# Redesigning an antibody Fv against an S4 domain protein

Our target was an RNA-binding S4 domain-containing protein from an Acholeplasmataceae bacterium.

Target sequence, whose residues carry no prefix: MKTTINIDTAYIKLGQFLKYARITDDGAAAKRFLAENPVLVDGVPESRRGRKLYPGMEITVADGVYVIGKS

Starting Fv, with heavy (H:) and light (L:) chains each numbered sequentially: VH: QVQLVQSGAEVKKPGASVKVSCRASGYTYSGKSISWVRQAPGQGLEWMGWISLYDGDKDYSQKLQGRVTMTTDTSTNTVYMELRTLQSDDTAVYYCARTVIYVDSSGNEQTMAVWGQGTTVTVSS VL: DVVMTQSPLSLPVTLGQPASISCRSSQSLHKGGMEDLLNWFQQGPGQSPRRLIYKVSNRASGVPDRFSGSGSGTDFTLKISRVEAEDVGVYYCMQNLQLPLTFGGGTKVEIK

Every structure and binding outcome here was computed, not measured.

## 1. H:S33G

We begin in CDR-H1, where H:S33 lay against D42, hydrogen-bonding to it through the backbone and also to R51. Carrying H:S33G, the binder was predicted to be severely impaired relative to the parent, the best design so far. No reliable pose emerged. Glycine removes the hydroxyl and loosens the backbone, either of which could have unsettled this polar contact.

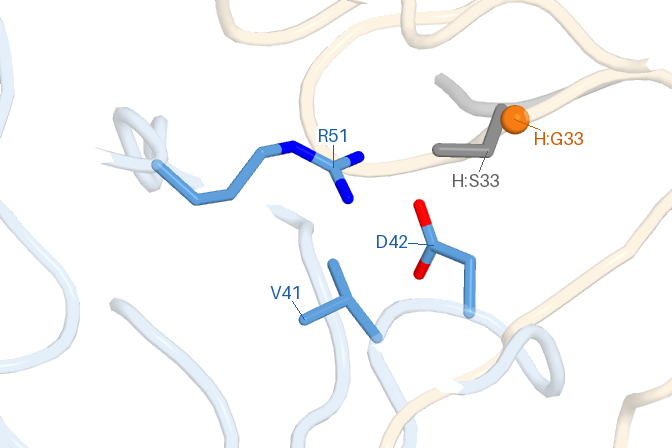
H:S33G laid onto the parent's pose near V41, D42 and R51, with the old side chain gray, the new one orange and target residues blue. Dashes in these pictures mark polar contacts in a single prediction; the description keeps to bonds found in a majority of the models.

## 2. L:G33L

Over in CDR-L1, L:G33 only grazed N37. L:G33L left predicted binding essentially unchanged. The leucine met A62 and made a backbone hydrogen bond to N37, while H:S33 gained a hydrogen bond to D42. There was apparently room for a side chain, but little benefit, so we kept the parent.

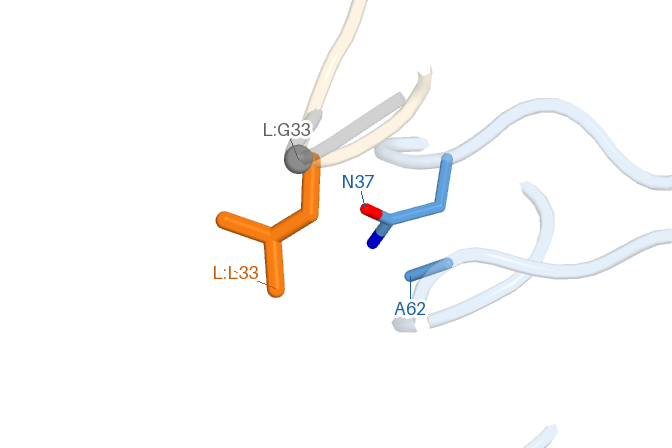
L:G33L beside N37 and A62.

## 3. L:K31I

In the same loop, L:K31 hydrogen-bonded to the A35 backbone and rested along E36, N37 and P38. Under L:K31I, predicted affinity moved downward, and the complex could not be modelled with confidence. Lysine's reach and positive charge probably suited this acidic helix end better than a short, branched hydrocarbon.

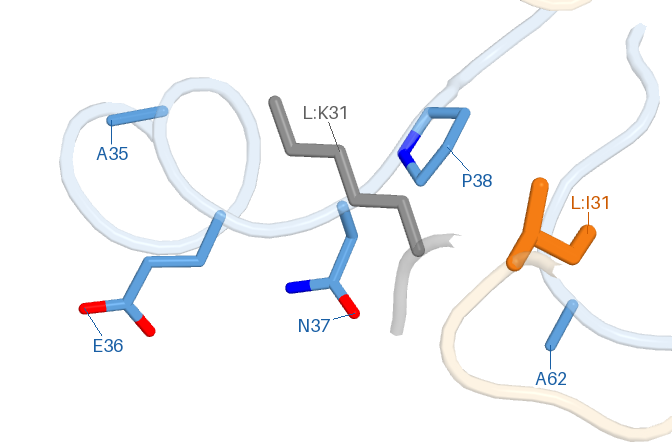
L:K31I with A35, E36, N37, P38 and A62.

## 4. H:T99L

Now to the base of CDR-H3, where H:T99 brushed D42 and G43. Carrying H:T99L, the binder improved in predicted binding and became the parent. Leucine itself made no closer contact, but neighbouring H:V100 settled against D42, and L:L37 lost touch with P38. The benefit may have been indirect, through how the loop was seated.

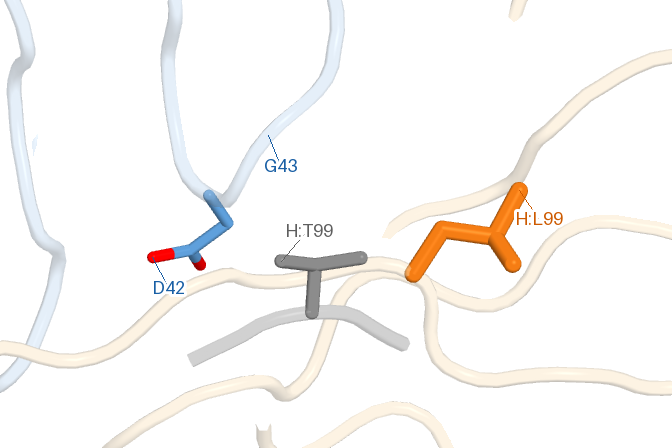
H:T99L near D42 and G43.

## 5. H:D57H

In CDR-H2, H:D57 formed salt bridges with R48 and R51, though it also sat near the like-charged E46. H:D57H weakened predicted binding. Histidine hydrogen-bonded to R48 and leaned on R51, and H:D59 took up a salt bridge with R48. But H:W50 lost R51, and H:D55 lost its hydrogen bond to target Y54. Pairing with the arginines seemed to matter more than escaping E46.

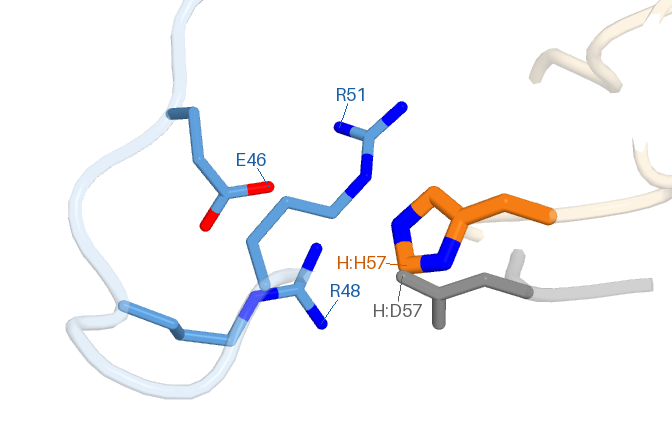
H:D57H among E46, R48 and R51.

## 6. H:L99R

Back in CDR-H3, H:L99 had only glancing contact with D42 and G43. Under H:L99R, predicted affinity fell sharply, with no dependable pose. You might have expected arginine to pair with D42, but a long, charged side chain may simply not have fitted at the loop's base.

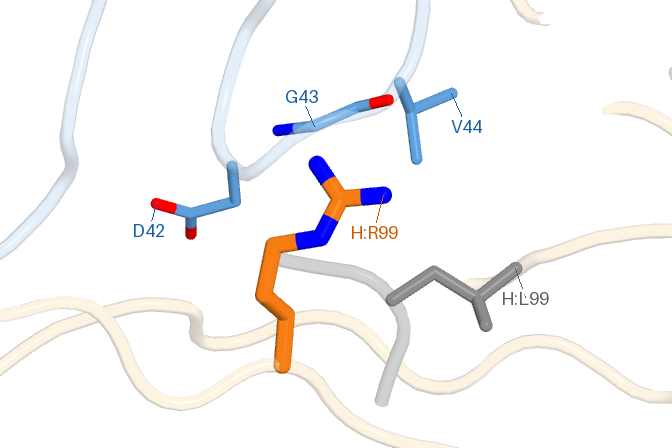
H:L99R laid onto the parent's pose near D42, G43 and V44.

## 7. H:S33T

In the current parent, H:S33 made only faint contact with D42 and R51. Carrying H:S33T, the binder was predicted to bind better, and we kept the change. Threonine pressed against D42 and hydrogen-bonded to it, although L:M34 lost contact with A62. Recall the glycine result: this site appeared to favor a small hydroxyl side chain, with threonine's methyl perhaps steadying it.

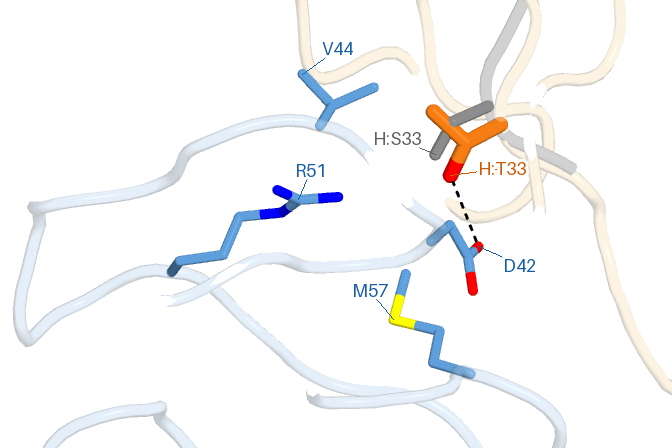
H:S33T with D42, V44, R51 and M57.

## 8. H:Q110D

Further along CDR-H3, H:Q110 had no lasting contact with the target. H:Q110D strengthened predicted binding, and this candidate became the parent. Aspartate made no lasting contact either. Yet H:V100 now lay against G43, their backbones hydrogen-bonded, and H:V103 gained a backbone hydrogen bond to E58, while H:Y102 left V65. The change plausibly reshaped the loop from a distance.

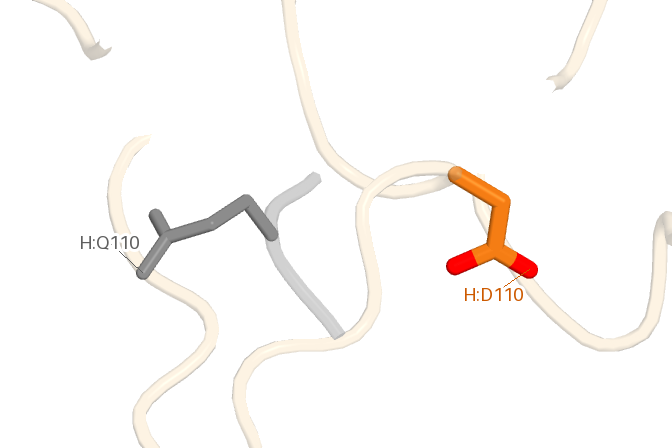
H:Q110D, with the old binder laid onto the new pose and no target residue near enough to draw.

## 9. L:L99Y

Turning to CDR-L3, L:L99 rested on P45. Under L:L99Y, predicted affinity dropped. Tyrosine kept that contact and added a hydrogen bond to the P45 backbone, but the H:V100–G43 backbone bond and a salt bridge between H:D104 and K2 disappeared. The larger ring may have nudged the target away from CDR-H3.

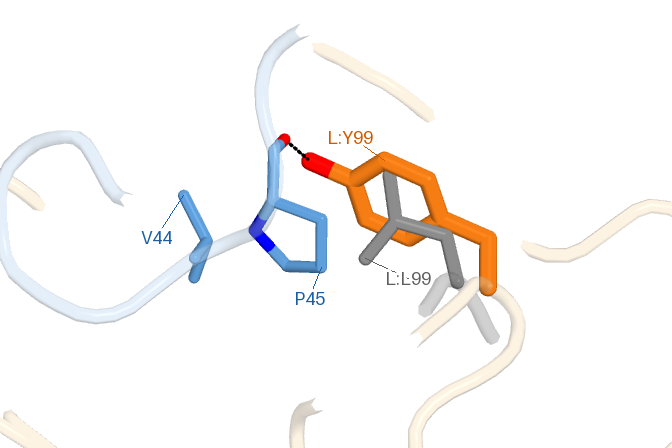
L:L99Y beside V44 and P45.

## 10. H:Y54W

In CDR-H2, H:Y54 lay against the target's own Y54 and M57. Carrying H:Y54W, the binder was impaired in predicted binding. Tryptophan reached P55 as well, and L:K31 picked up E36. However, H:V100 traded its hold on G43 for contact with D42, and the K2 salt bridge went. Extra bulk probably shifted the fit elsewhere.

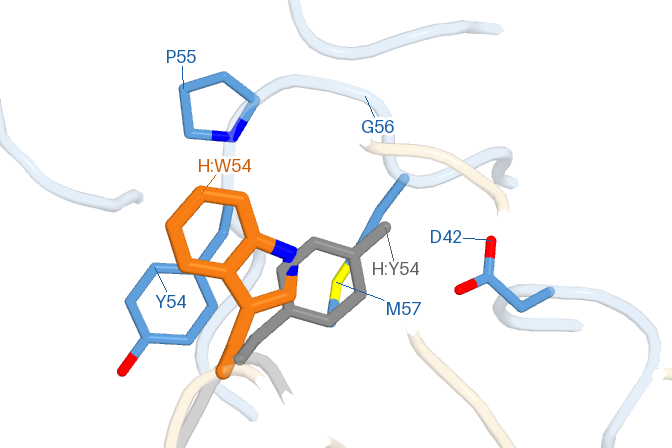
H:Y54W with target D42, Y54, P55, G56 and M57.

## 11. H:I101L

In CDR-H3, H:I101 by now only skimmed D42 and E58. H:I101L left predicted binding about where it was. Leucine moved against D42, while the H:V100–G43 backbone bond was lost. Gain and loss may have cancelled, and the parent stayed.

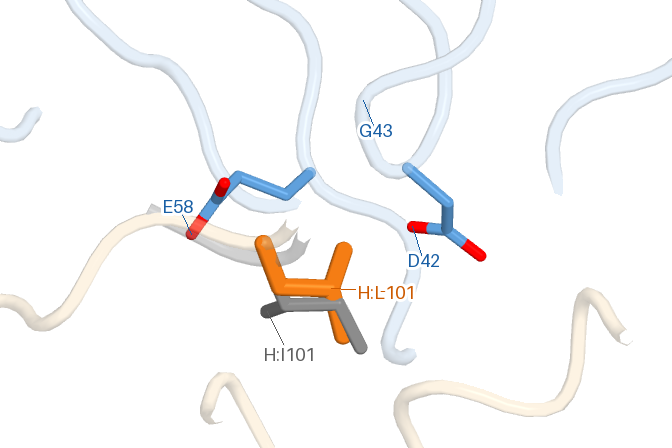
H:I101L near D42, G43 and E58.

## 12. H:Y29I

In CDR-H1, H:Y29 lightly touched P55 and G56. Under H:Y29I, predicted affinity hardly moved, so we again kept the parent. Isoleucine just reached G56, L:K31 gained E36, and the K2 salt bridge was lost. The aromatic ring seemed to contribute little at this edge.

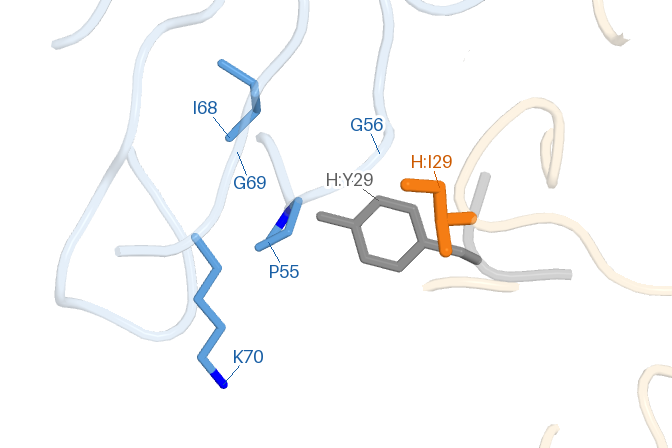
H:Y29I with P55, G56, I68, G69 and K70.

## 13. L:G32R

In CDR-L1, L:G32 sat at the fringe of N37, P38 and A62. Carrying L:G32R, the binder was predicted to bind less well. Arginine merely grazed A62. L:G33 gained a backbone bond with D63, but CDR-H3 lost the H:V100–G43 and H:V103–E58 bonds and the K2 salt bridge. The loop may have needed glycine's flexibility or small size.

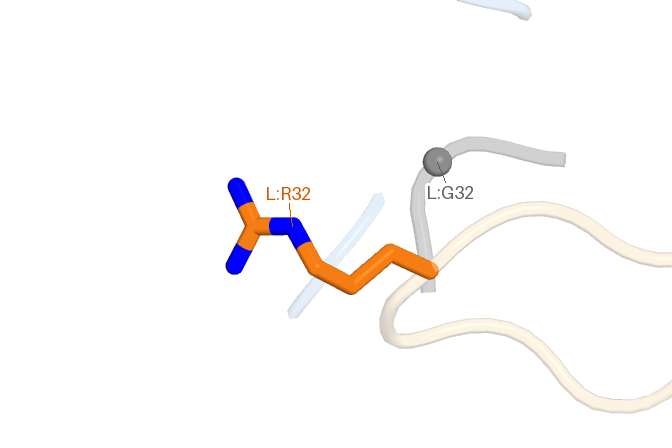
L:G32R, with the old binder laid onto the new pose and no target residue near enough to draw.

## 14. L:G32Y

Take that same glycine, with its light contacts to N37, P38 and A62. L:G32Y greatly weakened predicted binding. Tyrosine found no stable partner, and the backbone bonds from H:V100 to G43 and from H:Y102 and H:V103 to E58 all vanished. With chemically different large residues both faring poorly, size or backbone shape was the likely problem.

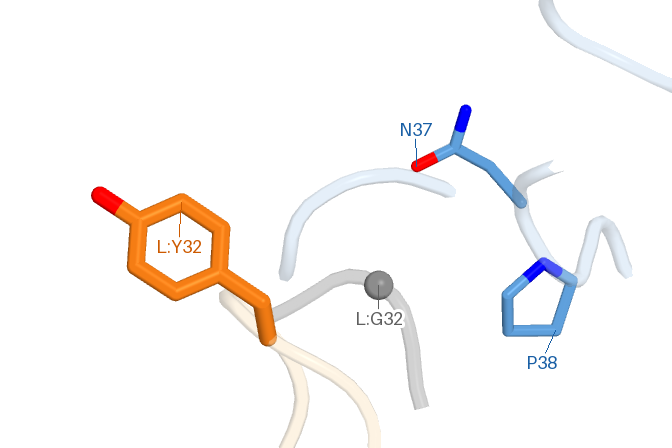
L:G32Y near N37 and P38.

## 15. L:L101Q

In CDR-L3, L:L101 also sat against P45. Under L:L101Q, predicted affinity declined. Glutamine scarcely reached G43 and P45. Contacts appeared from L:N96 to P45, L:K31 to E36 and H:V103 to V65, but H:S30 left G56, and the H:V100–G43 and H:Y102–E58 bonds broke. A polar amide was probably a poorer partner for the proline ring.

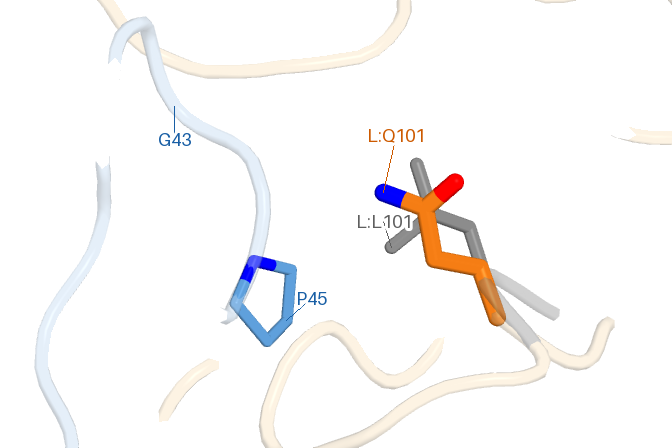
L:L101Q beside G43 and P45.

## 16. L:L97V

Nearby, L:L97 leaned on another proline, P38. Carrying L:L97V, the binder was heavily impaired in predicted binding. Valine lost P38 and only brushed P45, while the H:S30–G56 contact and the K2 salt bridge disappeared. Being hydrophobic was apparently not enough without leucine's reach.

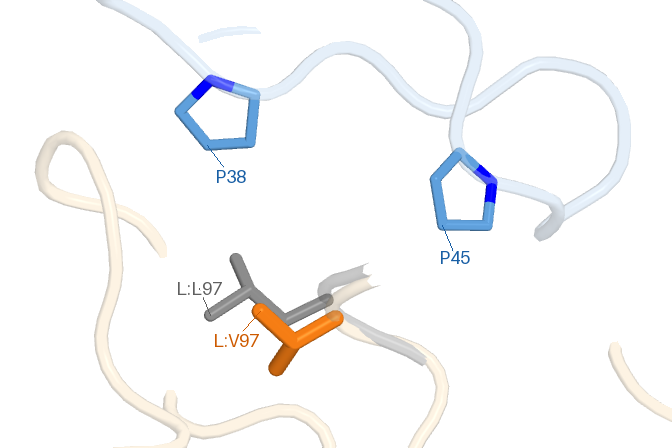
L:L97V with P38 and P45.

## What the predictions favored

The best design was candidate 8, carrying H:S33T/H:T99L/H:Q110D. It was predicted to bind far better than the starting Fv, with a confidently modelled interface.

Its sequence: VH: QVQLVQSGAEVKKPGASVKVSCRASGYTYSGKTISWVRQAPGQGLEWMGWISLYDGDKDYSQKLQGRVTMTTDTSTNTVYMELRTLQSDDTAVYYCARLVIYVDSSGNEDTMAVWGQGTTVTVSS VL: DVVMTQSPLSLPVTLGQPASISCRSSQSLHKGGMEDLLNWFQQGPGQSPRRLIYKVSNRASGVPDRFSGSGSGTDFTLKISRVEAEDVGVYYCMQNLQLPLTFGGGTKVEIK

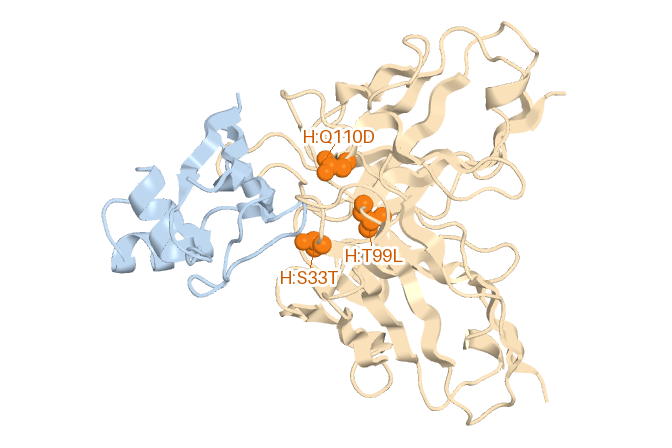
The whole final complex, with the target pale blue, the binder pale orange and side chains that differ from the start as orange spheres.

So what did this target want? On the heavy chain, the predictions favored a small hydroxyl residue, preferably threonine, at H:33 for D42, and an acid at H:57 for R48 and R51. Tyrosine was preferred to tryptophan at H:54, against target Y54 and M57. H:W50 and H:D55 supported this patch but were never varied.

CDR-H3 used its backbone to hold G43 and E58, and H:D104 paired with K2. Leucine at H:99 and aspartate at H:110 appeared to help indirectly. Weaker candidates often lost the G43 bond or the K2 bridge, though each was also lost without a clear penalty.

On the light chain, the predictions favored leucines against the prolines, L:97 for P38 and L:99 and L:101 for P45, along with lysine at L:31 and glycine at L:32. The untested L:M34, L:L37 and L:N96 added further contacts.

The predictions argued against glycine at H:33, arginine at H:99, removing the H:57 charge, bulk at L:32, and shorter, larger or polar substitutes where those leucines were changed. A new local contact was no guarantee of better predicted binding when the rest of the interface shifted with it.